Researcher: How does a small helical binder grip a site where aromatic rings and prolines mix with charged side chains and exposed backbone? The target is an AraC effector-binding domain-containing protein from Pseudomonas.

Its sequence is: MSLEIVDHPSIEVMGLLFEPGKGEDIAGLWRRFASQVGSIPDRVGDSDWYGVSWQQAGALHYLAAVATEPGASVPSGLLRQEIPAGRYARYVHLGTAPGVATSFRRLFAELLPARGLQPRPGACFEHYTEAFTGIDAQDSQIFLYVPVF

The starting 73-residue minibinder is: SLMELFDKIEKKLLKKKEEKKSRGEFLTLEELQEVVEEEFAKYLEENGIEYTEEVKTLIDSAYAEQALAVNWN

Predicted structure:
């Protein structure tokens, strides 16, 4: 069970924005994005996927994304975002992708306070690698990042 | 405790999601935000906690986490 504090470089990501109330859940968003990912020029890391969450103007945003080279052209219907460089708490989630929320809750309510760490405003993200073996796989690893002071 | 607060928020949102699903409806982000804000306000009052920038960051984080949880499947 590992929580590490890391300095993470900035990441430029490109993906599909979640649109609540449109009859598509986040699993569906990911399936739709996966069908479109081949159109993204200059993708970095064939096995790397990013789920990015941030708040803007009082609304939650979630992006199902991949990393790209800086300045990659943005295909129609996709959104570019930058995950800023900085200090993050990195947590290894063991379990399903839907189960990630329980791990974030534990981070915010238990693990960060226990270490005297405070979440910093900004995007949290999920990093999916070759250690991710499927949305419903109990033996998957997903890396979770919370910006911290 | 913050853990109990987050558990309470999650239970309320899942119950409301199931009630709306039985009517062929979806939980809106506004409804989600209302539950989170209400429960956080109660928690702060009950524990005598002052609203600060650190508390605002926790509220924003709870909102984001709960929105993800409710919308995953």

Modeller: It has to cover the nonpolar patches while giving polar groups partners. All structures and outcomes here are computational predictions, not experimental measurements. The binder's first helix lies against target R105, F108 and A109, while its third runs from target P119 and P121 across to I26 and A27. Each mutant is built on the running best and compared with it.

Researcher: How would binding shift if the binder took on W72Y?

Modeller: It is predicted to weaken. Near the end of helix 3, W72 touches target I26, A27, W30, A97 and P98, and shares a backbone hydrogen bond with A27. The tyrosine cannot be placed reliably; its smaller ring may cover this patch less well.

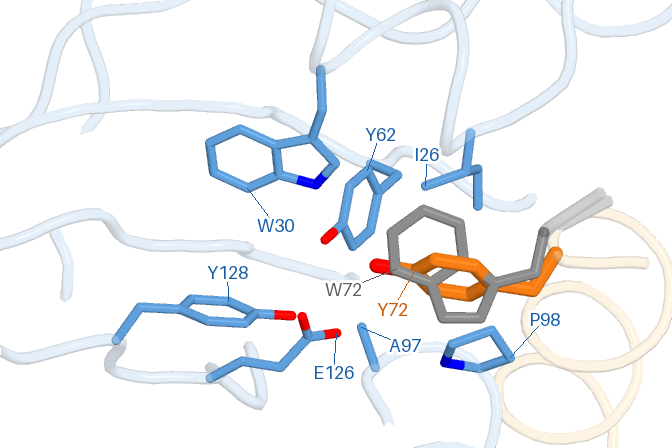
W72Y, with the old side chain gray, the new one orange, and target residues including I26, W30 and P98 blue. Each close-up shows one of several predicted models, with close polar atoms joined by dashes; the description keeps to bonds found in a majority of the models.

Researcher: Does E65D make this a better binder?

Modeller: No, a worse one, by prediction. E65 in helix 3 rests against target F104. Aspartate keeps the charge but is shorter, so reach may matter, though its position is uncertain.

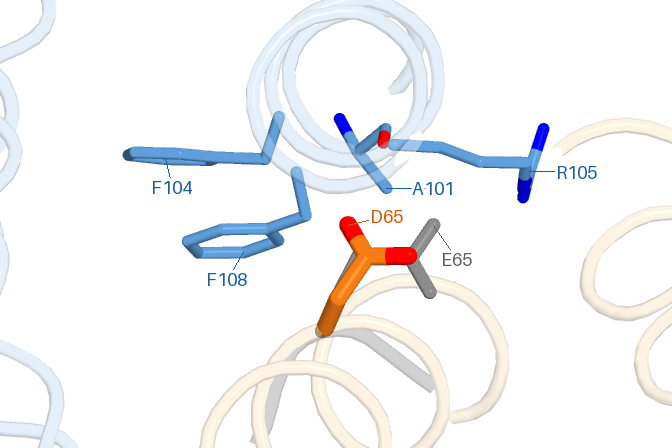
E65D with target A101, F104, R105 and F108.

Researcher: What's N71K likely to do to binding?

Modeller: The prediction has it falling sharply. N71 in helix 3 meets target F18 and hydrogen-bonds to I26, backbone to backbone. Lysine has no dependable placement, but its charge plausibly suits these nonpolar neighbours poorly.

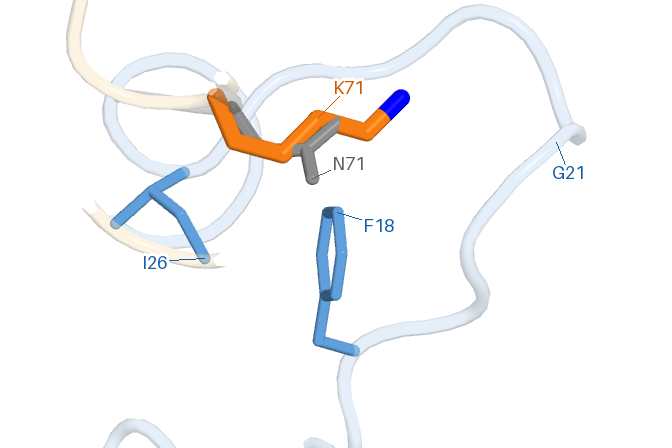
N71K with target F18, G21 and I26.

Researcher: Does N71R make the binder stickier?

Modeller: No, it is modelled as far less sticky. Arginine's contacts are also unresolved, and the result reinforces the suspicion that a long cationic chain is unwelcome beside target F18.

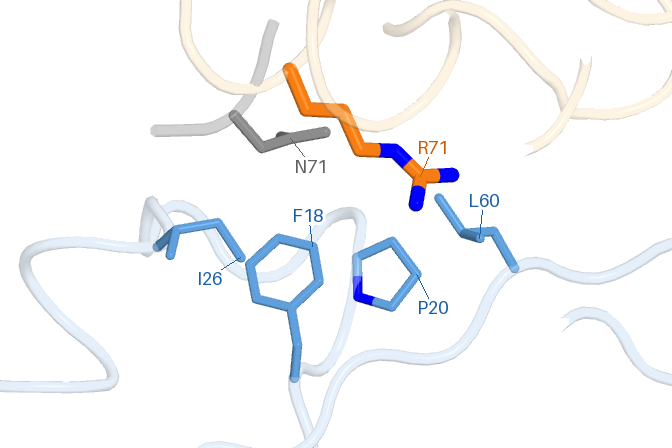
N71R with target F18, P20, I26 and L60.

Researcher: Would A67L with A69K help or hurt the interaction?

Modeller: They are expected to hurt badly. In helix 3, A67 sits against target L60, while A69 grazes target A101. Neither replacement is placed with confidence. Crowding or added charge could be responsible, and neither substitution can be blamed alone.

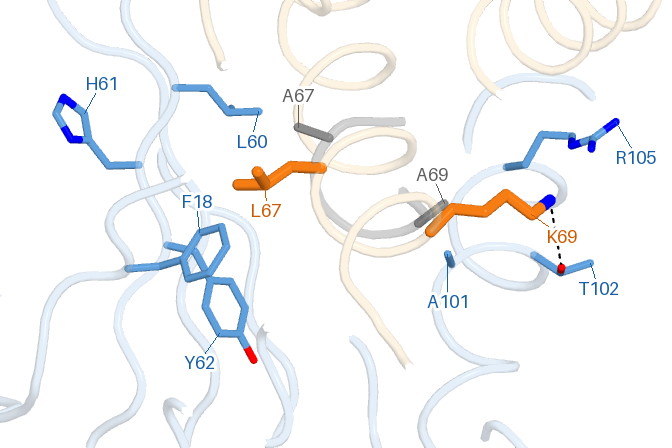
A67L and A69K with target residues including L60, Y62, A101 and R105.

Researcher: Could you help me understand how F6V affects recognition of the target?

Modeller: Predicted recognition suffers greatly. F6 in helix 1 spans target R105, F108 and A109. Where valine settles is unclear, but it probably lacks the ring's reach, and its branching is less suited to a helix.

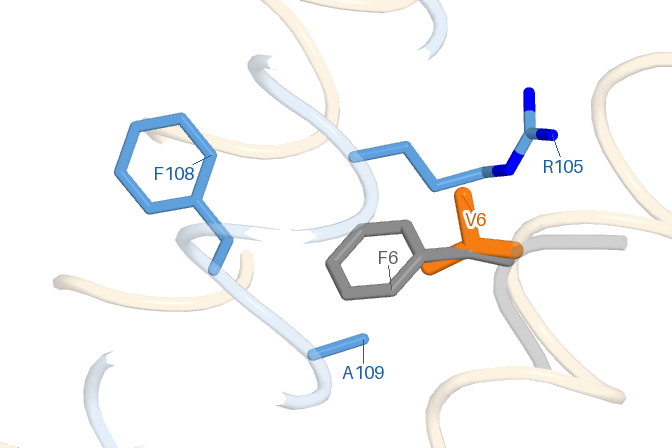
F6V with target R105, F108 and A109.

Researcher: How would binding shift with A69I?

Modeller: It would likely weaken, according to the prediction. A69 only brushes target A101, and isoleucine's position is undetermined, so the contacts don't explain this. A bulky, branched residue may fit poorly here.

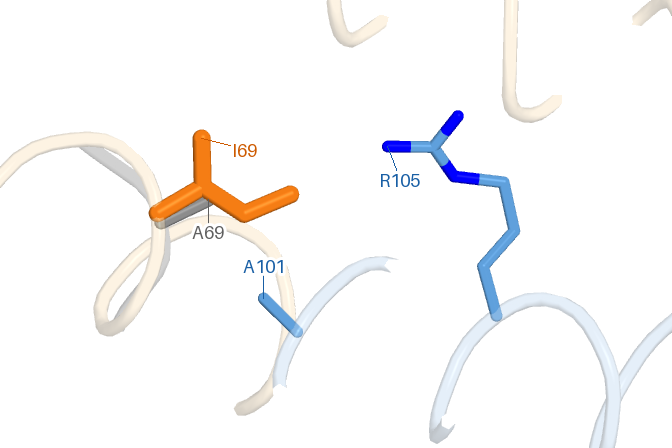
A69I with target A101 and R105.

Researcher: Do E10D and T57F together make a better binder?

Modeller: No, a far worse one is predicted. E10 in helix 1 forms a salt bridge with target R105, and T57 in helix 3 lies along target P119, R120 and P121. Neither new residue is reliably located. A shorter acid might strain the bridge, or the ring might crowd the loop; the effects cannot be separated.

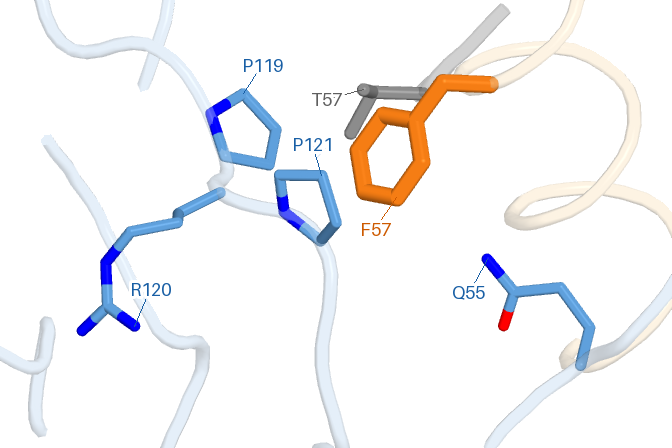
T57F with target Q55, P119, R120 and P121.

Researcher: What's E54Q likely to do?

Modeller: It is predicted to enhance binding, and this mutant becomes the running best. E54 in helix 3 hardly reaches target Q118, whereas Q54 settles against it, perhaps because a neutral amide is easier to shield from water. The gain comes despite binder W72 losing its packing against target A27.

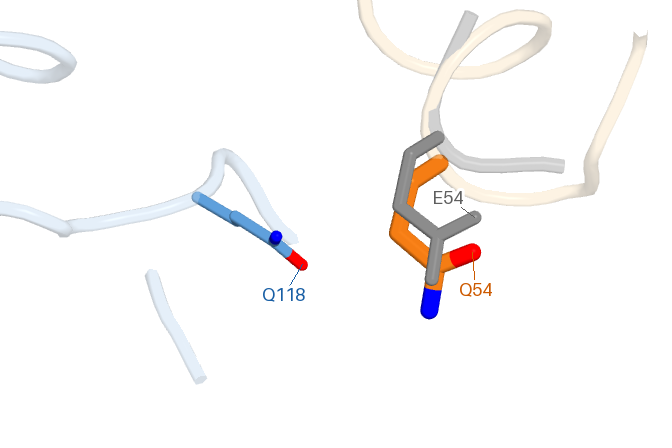
E54Q with target Q118.

Researcher: Does S61Y make the binder stickier?

Modeller: Yes, far stickier in the prediction, so it joins E54Q in the running best. S61 in helix 3 touches only target F108. Y61 also reaches P119, C124 and P147, and hydrogen-bonds to the target backbone at R120 and G122. The ring seems to fill a nonpolar recess while its hydroxyl anchors to the loop. Elsewhere, binder M3 gains contact with target R105, and binder D60 and W72 gain hydrogen bonds to target Q55 and I26 respectively, while binder A67 leaves target L60.

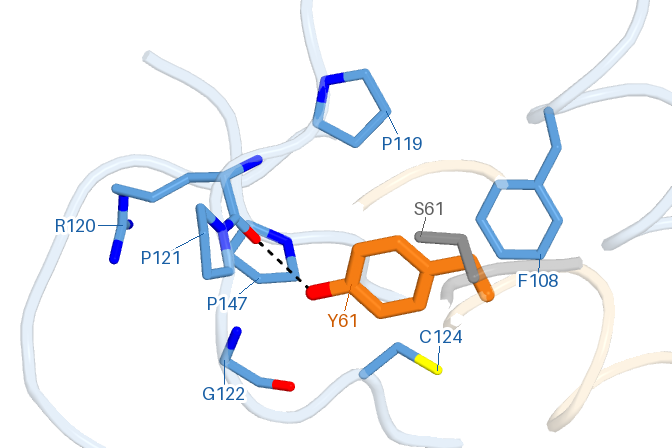
S61Y with target residues including F108, P119, R120, G122, C124 and P147.

Researcher: Would F6N help or hurt?

Modeller: It hurts predicted binding. Asparagine keeps target R105 but gives up F108 and A109, as might be expected of a small polar group replacing a ring. Binder E65 also loses target F104, although binder W72 picks up target W30.

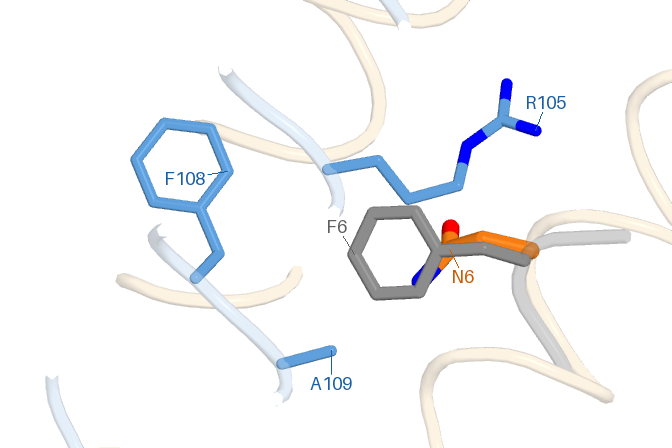
F6N with target R105, F108 and A109.

Researcher: I wonder what F6D does to recognition.

Modeller: Modelled recognition suffers severely. Aspartate likewise touches only target R105, so an opposite charge apparently cannot replace the ring's packing. Binder Y63 and A67 gain contacts, but binder M3 loses target R105, and hydrogen bonds to target G58 and Q55 disappear.

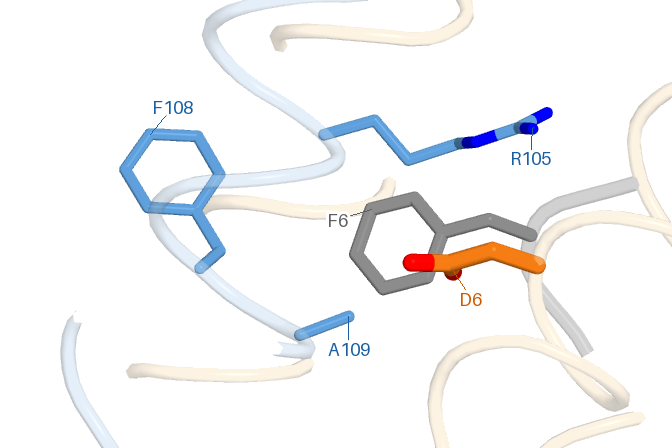
F6D with target R105, F108 and A109.

Researcher: How would binding shift if the binder took on L27H?

Modeller: It is predicted to weaken greatly. L27, in a binder loop, just skims target P20, and histidine makes no lasting contact. That hardly explains so large a loss. The effect may be indirect: among several shifts, binder Y61 loses target P147, and binder W72 loses its hydrogen bond to target I26.

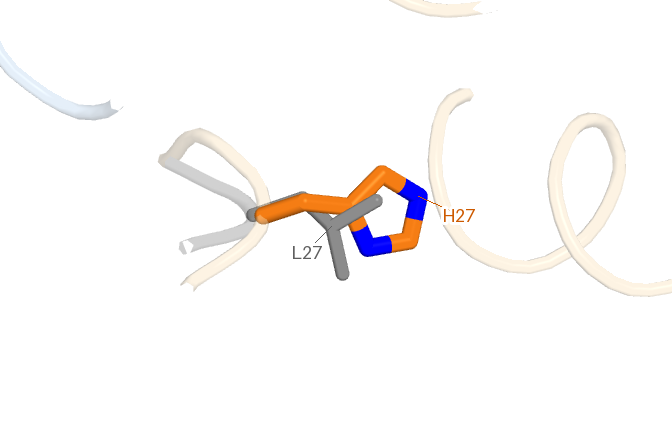
L27H, with no target residue close enough to be drawn.

Researcher: Do D60Y and N71F make this a better binder?

Modeller: Yes, by prediction, and both enter the running best. In helix 3, Y60 still lies against target Q55, without the hydrogen bond D60 makes. F71 keeps target F18, I26 and the backbone hydrogen bond, and adds P20. A neutral ring plausibly suits that nonpolar patch, though neither substitution can take sole credit. Other binder residues gain contacts with target K22, L60 and A101, while binder F6 loses target F108 and binder W72 its hydrogen bond to target I26.

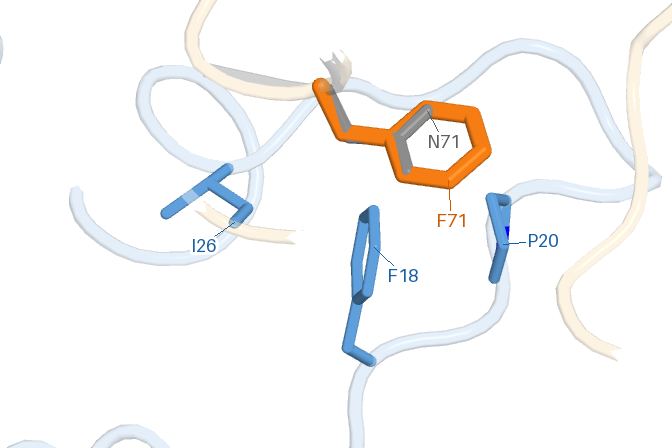
N71F with target F18, P20 and I26.

Researcher: What's M3F likely to do to binding?

Modeller: Likely nothing, the prediction suggests, so the running best stands. M3 in helix 1 touches target R105 and A109, and phenylalanine adds R106 and E110. Laying a ring against these charged residues may bring little net benefit.

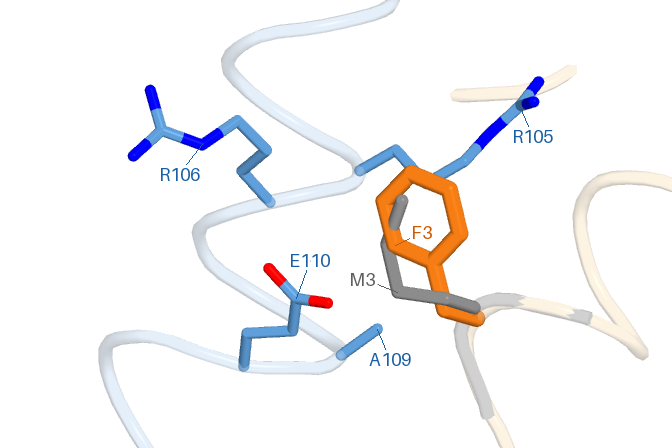
M3F with target R105, R106, A109 and E110.

Researcher: Does L27F make the binder stickier?

Modeller: No, it is computed to be about equally sticky, and leucine stays. Both residues only graze target P20 and G21. Given histidine's result, this position may need a nonpolar side chain to support the binder's loop.

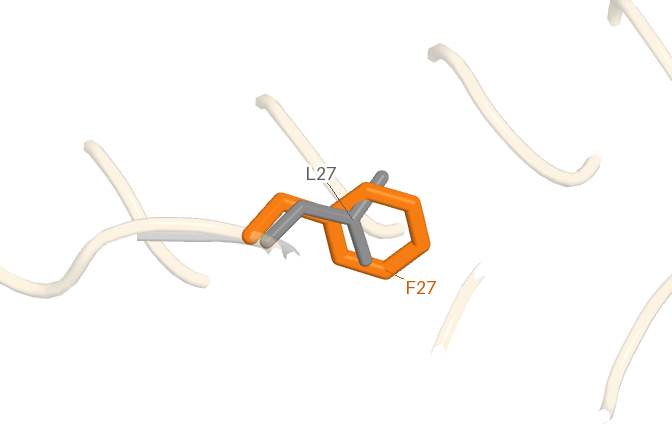
L27F, with no target residue near enough to be shown.

Researcher: Which design comes out best overall?

Modeller: The one carrying E54Q, D60Y, S61Y and N71F. It is predicted to bind far better than the start, with a confidently modelled interface.

Its sequence is: SLMELFDKIEKKLLKKKEEKKSRGEFLTLEELQEVVEEEFAKYLEENGIEYTEQVKTLIYYAYAEQALAVFWN

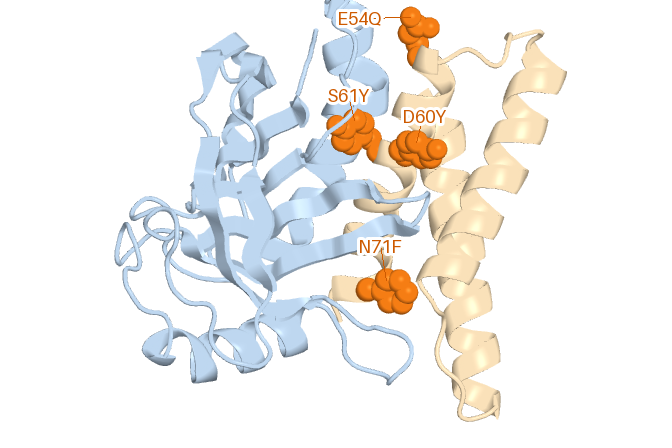
The whole final complex, with the target pale blue, the binder pale orange, and side chains that differ from the start as orange spheres.

Researcher: So what does this target want from a binder?

Modeller: The predictions favor aromatic side chains along helix 3. The clearest case is tyrosine at 61, which combines packing around target F108 with hydrogen bonds to the loop backbone. They also favor tryptophan over tyrosine at 72, glutamine over glutamate at 54, and tyrosine at 60 paired with phenylalanine at 71. On helix 1, phenylalanine at 6 beats every smaller replacement tried. In the best design, binder D7, E10 and E65 all form salt bridges with target R105, and glutamate is preferred to aspartate at 65.

The predictions argue against positive charge at binder position 71, isoleucine at 69, histidine at 27, and the pairs A67L with A69K and E10D with T57F. Extra contact alone is not enough, as position 3 shows. Added bulk appears most useful where it meets a nonpolar patch and any polar tip finds a partner.